Q: The target is DNA-deoxyinosine glycosylase from Bacteroidaceae.

Target sequence: MKKDELLKNRVQSLPPIIDESSEILILGTMPGKESLRSKEYYAAPNNSFWKIMKRLFNSNMEFKNYEEKVSCLKKHHIALWDTLQSCERESSLDSNIKEEEYNDIDDLLSRYPQIKKVIFNGKKAANYYKTRLPSSIAYSTSNACAKKVEEKIQNWSNVLNAKY

Starting minibinder: SLLEEYLRNRRQLRRLSRKRKAAVEAAEAAQAAGESEAAVDKSSFSEADQDEYQRTLRRIRQLEELLQ

The predicted pose of the binder on its target:
């Protein structure tokens, strides 16, 4: 098999959104196709993550751009990453992930010791990493999770301890 | 040799990745069947396995630097 064919479907995940004020780390599994193309977390229009974040932290007002989304998370001491560093993928679905390689999350946490809690975006992320910190599993923001957006907002409000 | 050690560590990383994937798939299957929180699946990829994965990965990165 030629080298080009081996790398044809291999994708690299995004770097973390994080700074020294971060207190909570949210972990997904792997960015979807739109997110990898744009280099923006949760870029798929049908992913509810940013609808939830705007409801909880932005007075339900639309973010003007990705920079505002990132600033909102940092203002509220929220970091983002994913459990996978790279994988082979034939589609955007988590069920088609093969040949996984994993991020060194313990190393990240050692470099940011003010992070005191981990929130898993869906059960699959929680199966991929065993944290030593207090943690919760939130409903996946992916449209593959059939919960209504309002149910997801309430669930995320509880795990983030965020009233709106 | 450093190359032999590198190749051994790459094989070990792949073995641990596949072990973790098997545990995740078993957990997902148990959830779909309505079984209790996949205790069997969690026991099949332990915190010790996770630690070994991270040590192996860090050694691979170090060997890549040495082998440039």

A: Every structure and outcome here comes from computational prediction, with nothing measured in an assay.

Q: What does E28A do in the binder's first helix?

A: Computed binding goes down. Glu28 only grazes the target's Lys124 and Asn127, yet with alanine the binder cannot be placed reliably. Such light contacts do not readily explain the loss.

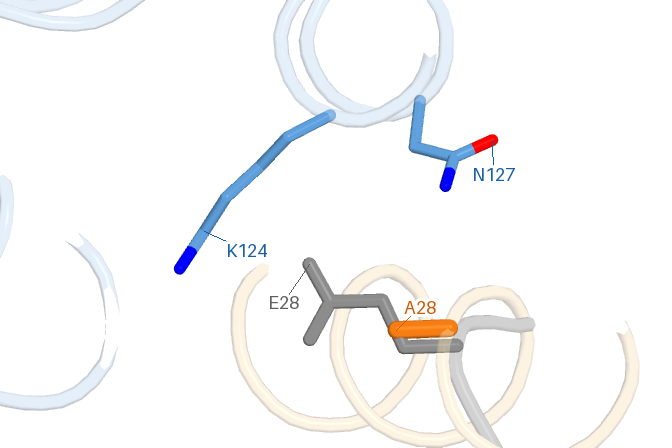
E28A overlaid on the earlier pose, with the old side chain gray, the new one orange, and target Lys124 and Asn127 blue. Throughout, dashed lines are the polar contacts of just the one model drawn; the text counts only contacts that most of the models share.

Q: And S17Y, on the same helix?

A: It is expected to reduce affinity. Ser17 hydrogen-bonds to the backbone of target Glu100, and the tyrosine variant has no dependable docked position. A bulky ring may not fit where a small hydroxyl approaches the backbone.

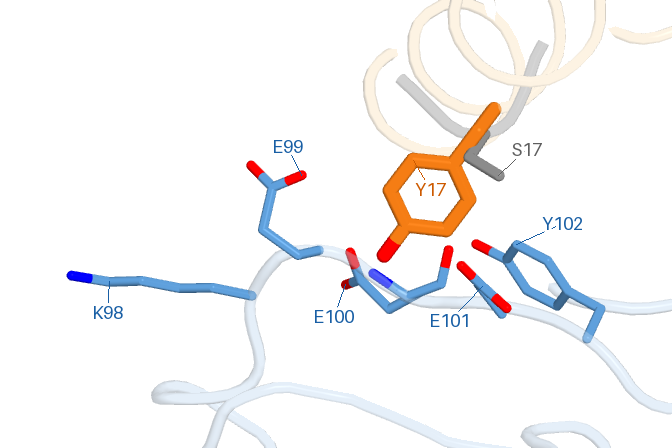
S17Y overlaid on the earlier pose, beside target residues Lys98 through Tyr102.

Q: How does Q31E fare?

A: It scores level with the starting design, which remains the current lead. Gln31, in helix 1, brushes target Lys123 and Asn127, while glutamate settles against Lys123. The charges are complementary, but no salt bridge appears.

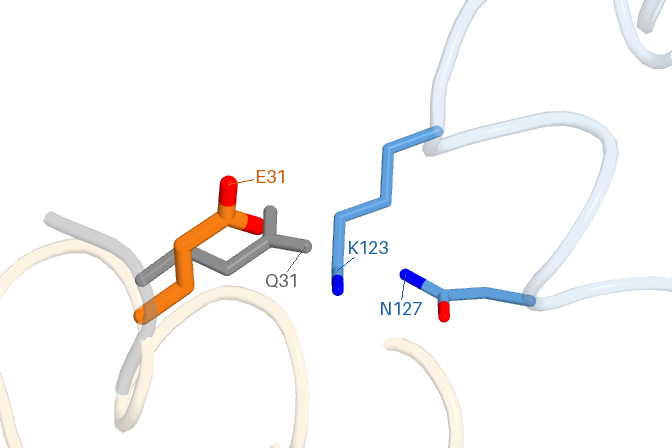
Q31E near target Lys123 and Asn127.

Q: What about V24I?

A: This mutation is predicted to be harmful. Val24, in helix 1, rests against target Asn127 and Tyr128, and with isoleucine the binding arrangement becomes uncertain. There may be little room for an extra carbon.

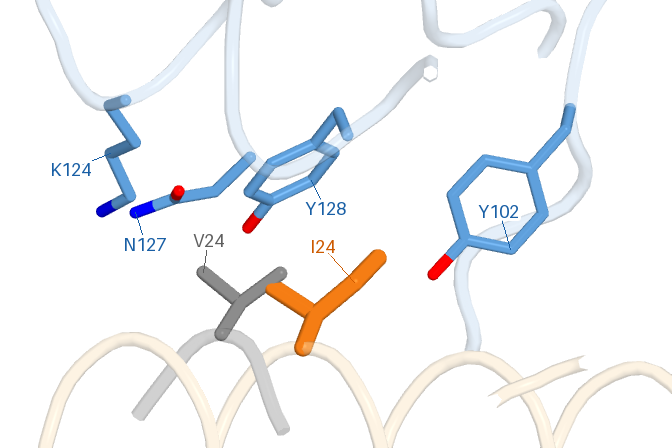
V24I with target Tyr102, Lys124, Asn127 and Tyr128.

Q: What happens with E47F, in helix 3?

A: Computed binding goes up sharply, and this variant becomes the current lead. Glu47 hardly reaches target Lys130, whereas phenylalanine lies against Lys130, Thr131 and Arg132. Lysine and arginine carry their charges on long hydrocarbon stems, which probably offer the ring a good surface.

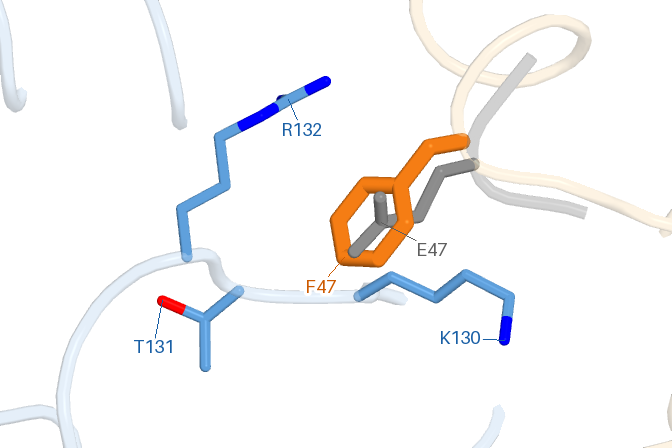
E47F beside target Lys130, Thr131 and Arg132.

Q: With Phe47 in place, what does Q50I do?

A: It scores below the current lead. Gln50, in helix 3, sits against target Tyr129 and Lys130 and hydrogen-bonds to the Lys130 backbone. Isoleucine still touches Lys130 but loses Tyr129 and the bond, which its side chain cannot form. A new contact between binder Ala27 and target Asn127 apparently does not compensate.

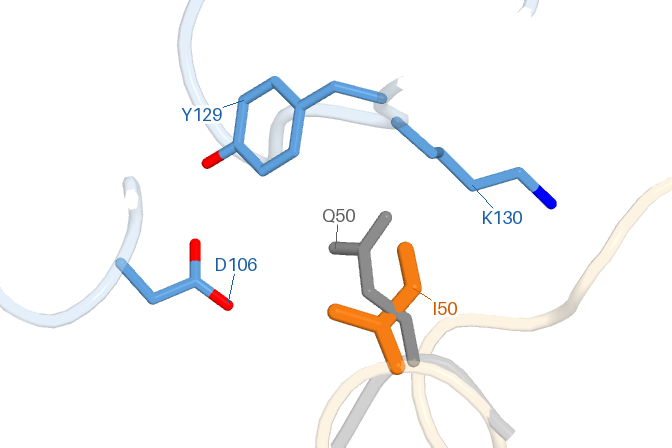
Q50I with target Asp106, Tyr129 and Lys130.

Q: And Y53F, a turn further along?

A: The variant is expected to be a weaker binder. Both rings lean on target Tyr102, but only tyrosine hydrogen-bonds to its backbone. Since the mutation removes just the hydroxyl, that bond is the likely difference.

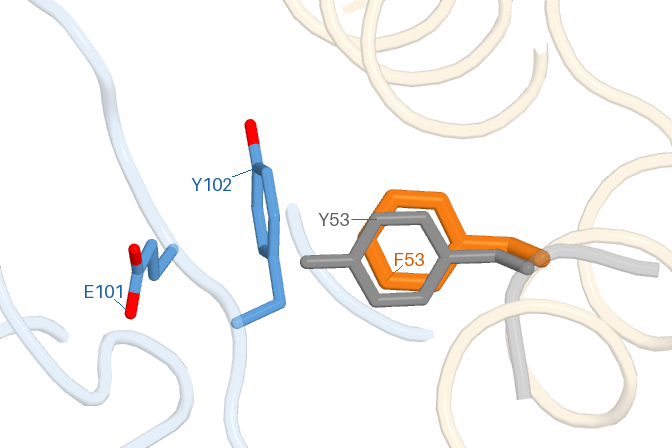
Y53F beside target Glu101 and Tyr102.

Q: How does Q50Y compare with the current lead?

A: Computed binding goes down. Tyrosine preserves glutamine's contacts with target Tyr129 and Lys130, including the backbone hydrogen bond, and binder Ala27 again meets target Asn127. The contacts leave this drop unexplained, though glutamine may simply fit better than either a branched or an aromatic replacement.

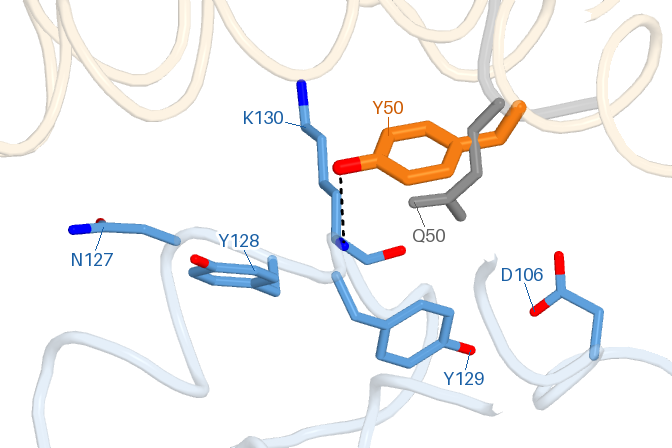
Q50Y with target Asp106 and Asn127 through Lys130.

Q: What does the V24P trial show?

A: Proline is predicted to be harmless, but it is not carried forward. It keeps valine's contact with target Asn127 and gives up Tyr128. Proline often disturbs helices, so its acceptance where isoleucine fares poorly suggests that compactness matters here.

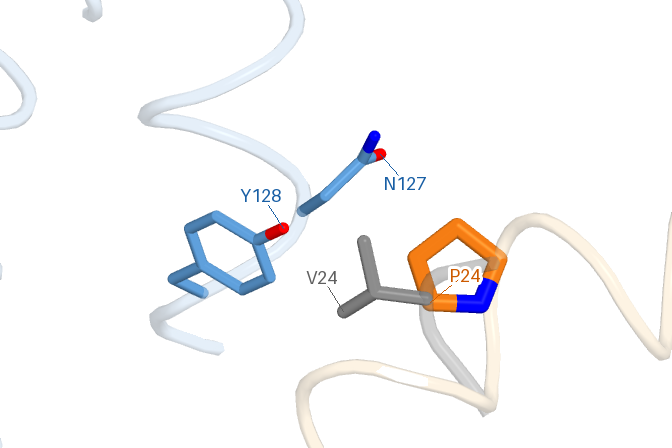
V24P next to target Asn127 and Tyr128.

Q: What about R18H and K21Y together, in helix 1?

A: Computed binding is essentially unchanged, and the current lead stays. Arg18 forms a salt bridge with target Glu99. Lys21 lies along target Glu100, pairs with its charge and hydrogen-bonds to the Ile97 backbone. Neither replacement holds a lasting contact, so these interactions may add little, perhaps because water competes for them.

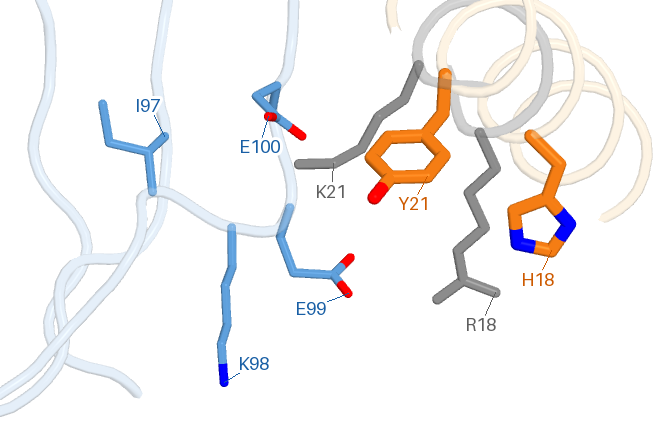
R18H and K21Y with target Ile97, Lys98, Glu99 and Glu100.

Q: What is the effect of F47D?

A: It is expected to reduce affinity greatly, so Phe47 stays. The ring's contact with target Lys130, Thr131 and Arg132 shrinks to a faint touch on Lys130, and binder Gln50 no longer rests against that lysine. Both acidic residues score far below phenylalanine, suggesting that covering this surface matters more than matching its charge.

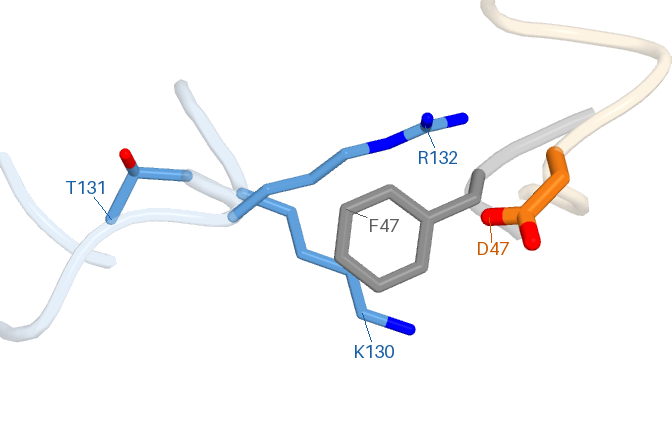
F47D beside target Lys130, Thr131 and Arg132.

Q: And L63I, near the end of helix 3?

A: It scores about the same and is not kept. Neither leucine nor isoleucine engages the target consistently, which fits a neutral result.

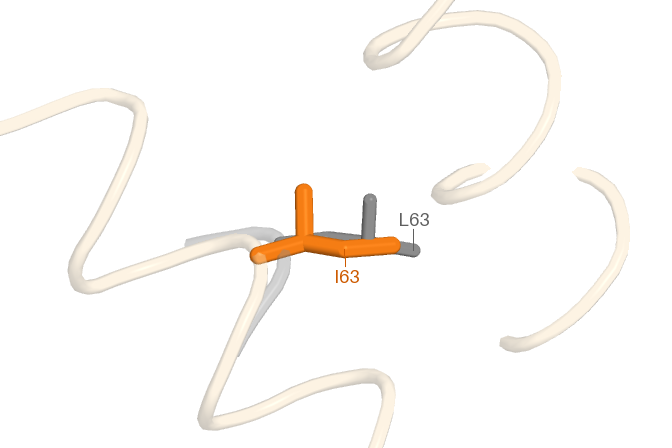
L63I, with no target residue near enough to be drawn.

Q: What does F45P do in the loop before helix 3?

A: It is predicted to be helpful and joins the current lead. Phe45 only skims target Lys130 in the preceding lead, while Pro45 makes a backbone hydrogen bond to it, as Phe45 does in the starting design. Binder Gln54 also gains a hydrogen bond to target Asp106. Proline restricts backbone motion and may hold the loop in a suitable shape.

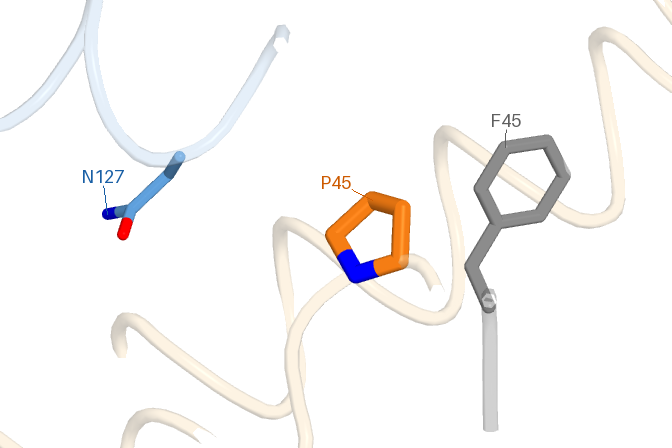
F45P with target Asn127.

Q: How about D41S, in helix 2?

A: Computed binding holds steady, and Asp41 is retained. Its salt bridge with target Lys130 gives way to a glancing contact from serine, so that charge pair seems dispensable.

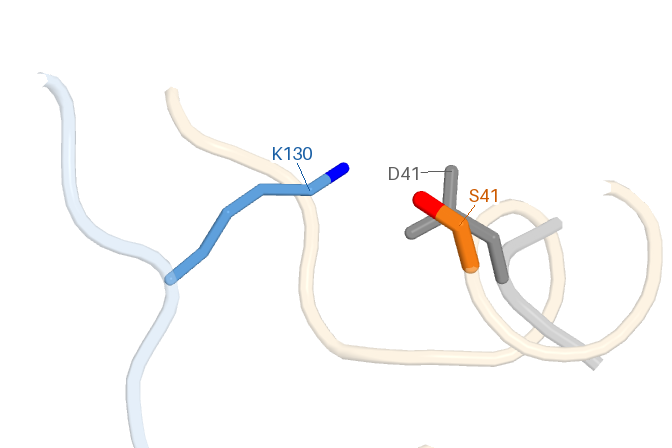
D41S near target Lys130.

Q: And D41E combined with L57A?

A: The pair is predicted to be harmless, without displacing the current lead. Glu41 preserves the salt bridge to target Lys130. In helix 3, Ala57 loses leucine's light contact with target Tyr102 and Asp104, and binder Gln54 loses its hydrogen bond and packing with target Asp106. That bond therefore looks nonessential, though the two mutations could offset each other.

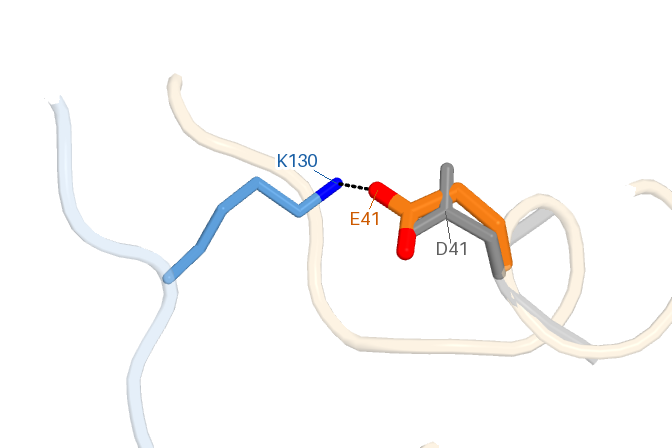
D41E near target Lys130.

Q: What comes of R10H with L13F, in helix 1?

A: Together they are expected to enhance affinity, and both enter the current lead. Arg10 has a salt bridge with target Glu101 and Leu13 grazes it, while neither replacement keeps a regular contact. Binder Ser17 and Lys21 also lose their hydrogen bonds to the target backbone, and Lys21 stops lying along Glu100.

In exchange, binder Glu28 settles against target Asn127, Asp41 bonds through its backbone to target Lys130, and Gln54 hydrogen-bonds to the backbone of target Tyr102. The binder may be seating itself differently, but neither mutation can be credited alone.

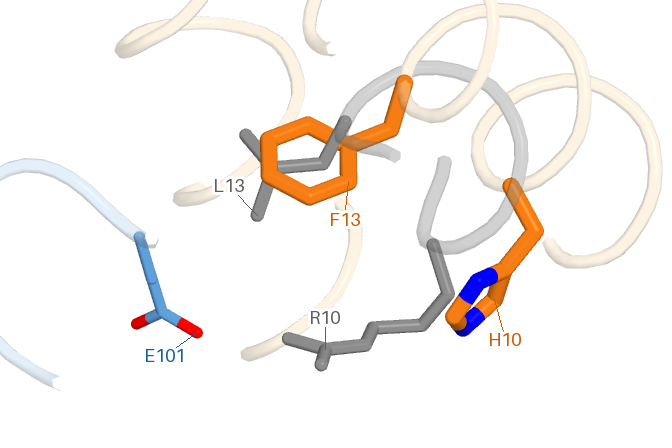
R10H and L13F with target Glu101.

Q: Which design ranks highest overall?

A: The one carrying R10H, L13F, F45P and E47F. It scores far above the start, and its interface is predicted with confidence.

Its sequence: SLLEEYLRNHRQFRRLSRKRKAAVEAAEAAQAAGESEAAVDKSSPSFADQDEYQRTLRRIRQLEELLQ

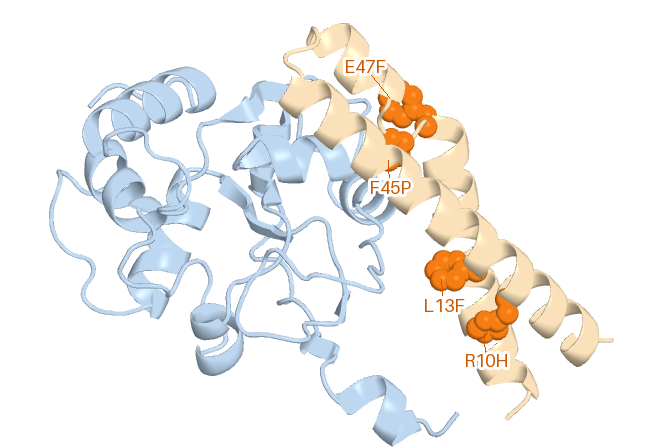
The final complex, with the target pale blue, the binder pale orange and side chains that differ from the start as orange spheres.

Q: What does this target want from a binder?

A: Most clearly, the predictions favor phenylalanine at binder position 47, spread across target Lys130, Thr131 and Arg132. They also favor polar groups that reach the target's backbone: Gln50 at Lys130, and Tyr53, with its hydroxyl, at Tyr102. Position 24 appears to need a compact side chain near target Asn127 and Tyr128. Proline is preferred at loop position 45, as is the combination of His10 and Phe13.

Around these, binder Arg20 contacts target Tyr102 and the Tyr128 backbone, while binder Asp51, Arg58 and Arg61 pair with target Arg132, Asp104 and Glu101, respectively. No trial tests those positions, and the salt bridges from binder positions 18, 21 and 41 appear expendable.

The predictions argue against an acidic residue at 47, isoleucine or tyrosine at 50, and phenylalanine at 53. In the starting design they also disfavor tyrosine at 17, isoleucine at 24 and alanine at 28, each of which leaves the modelled complex uncertain.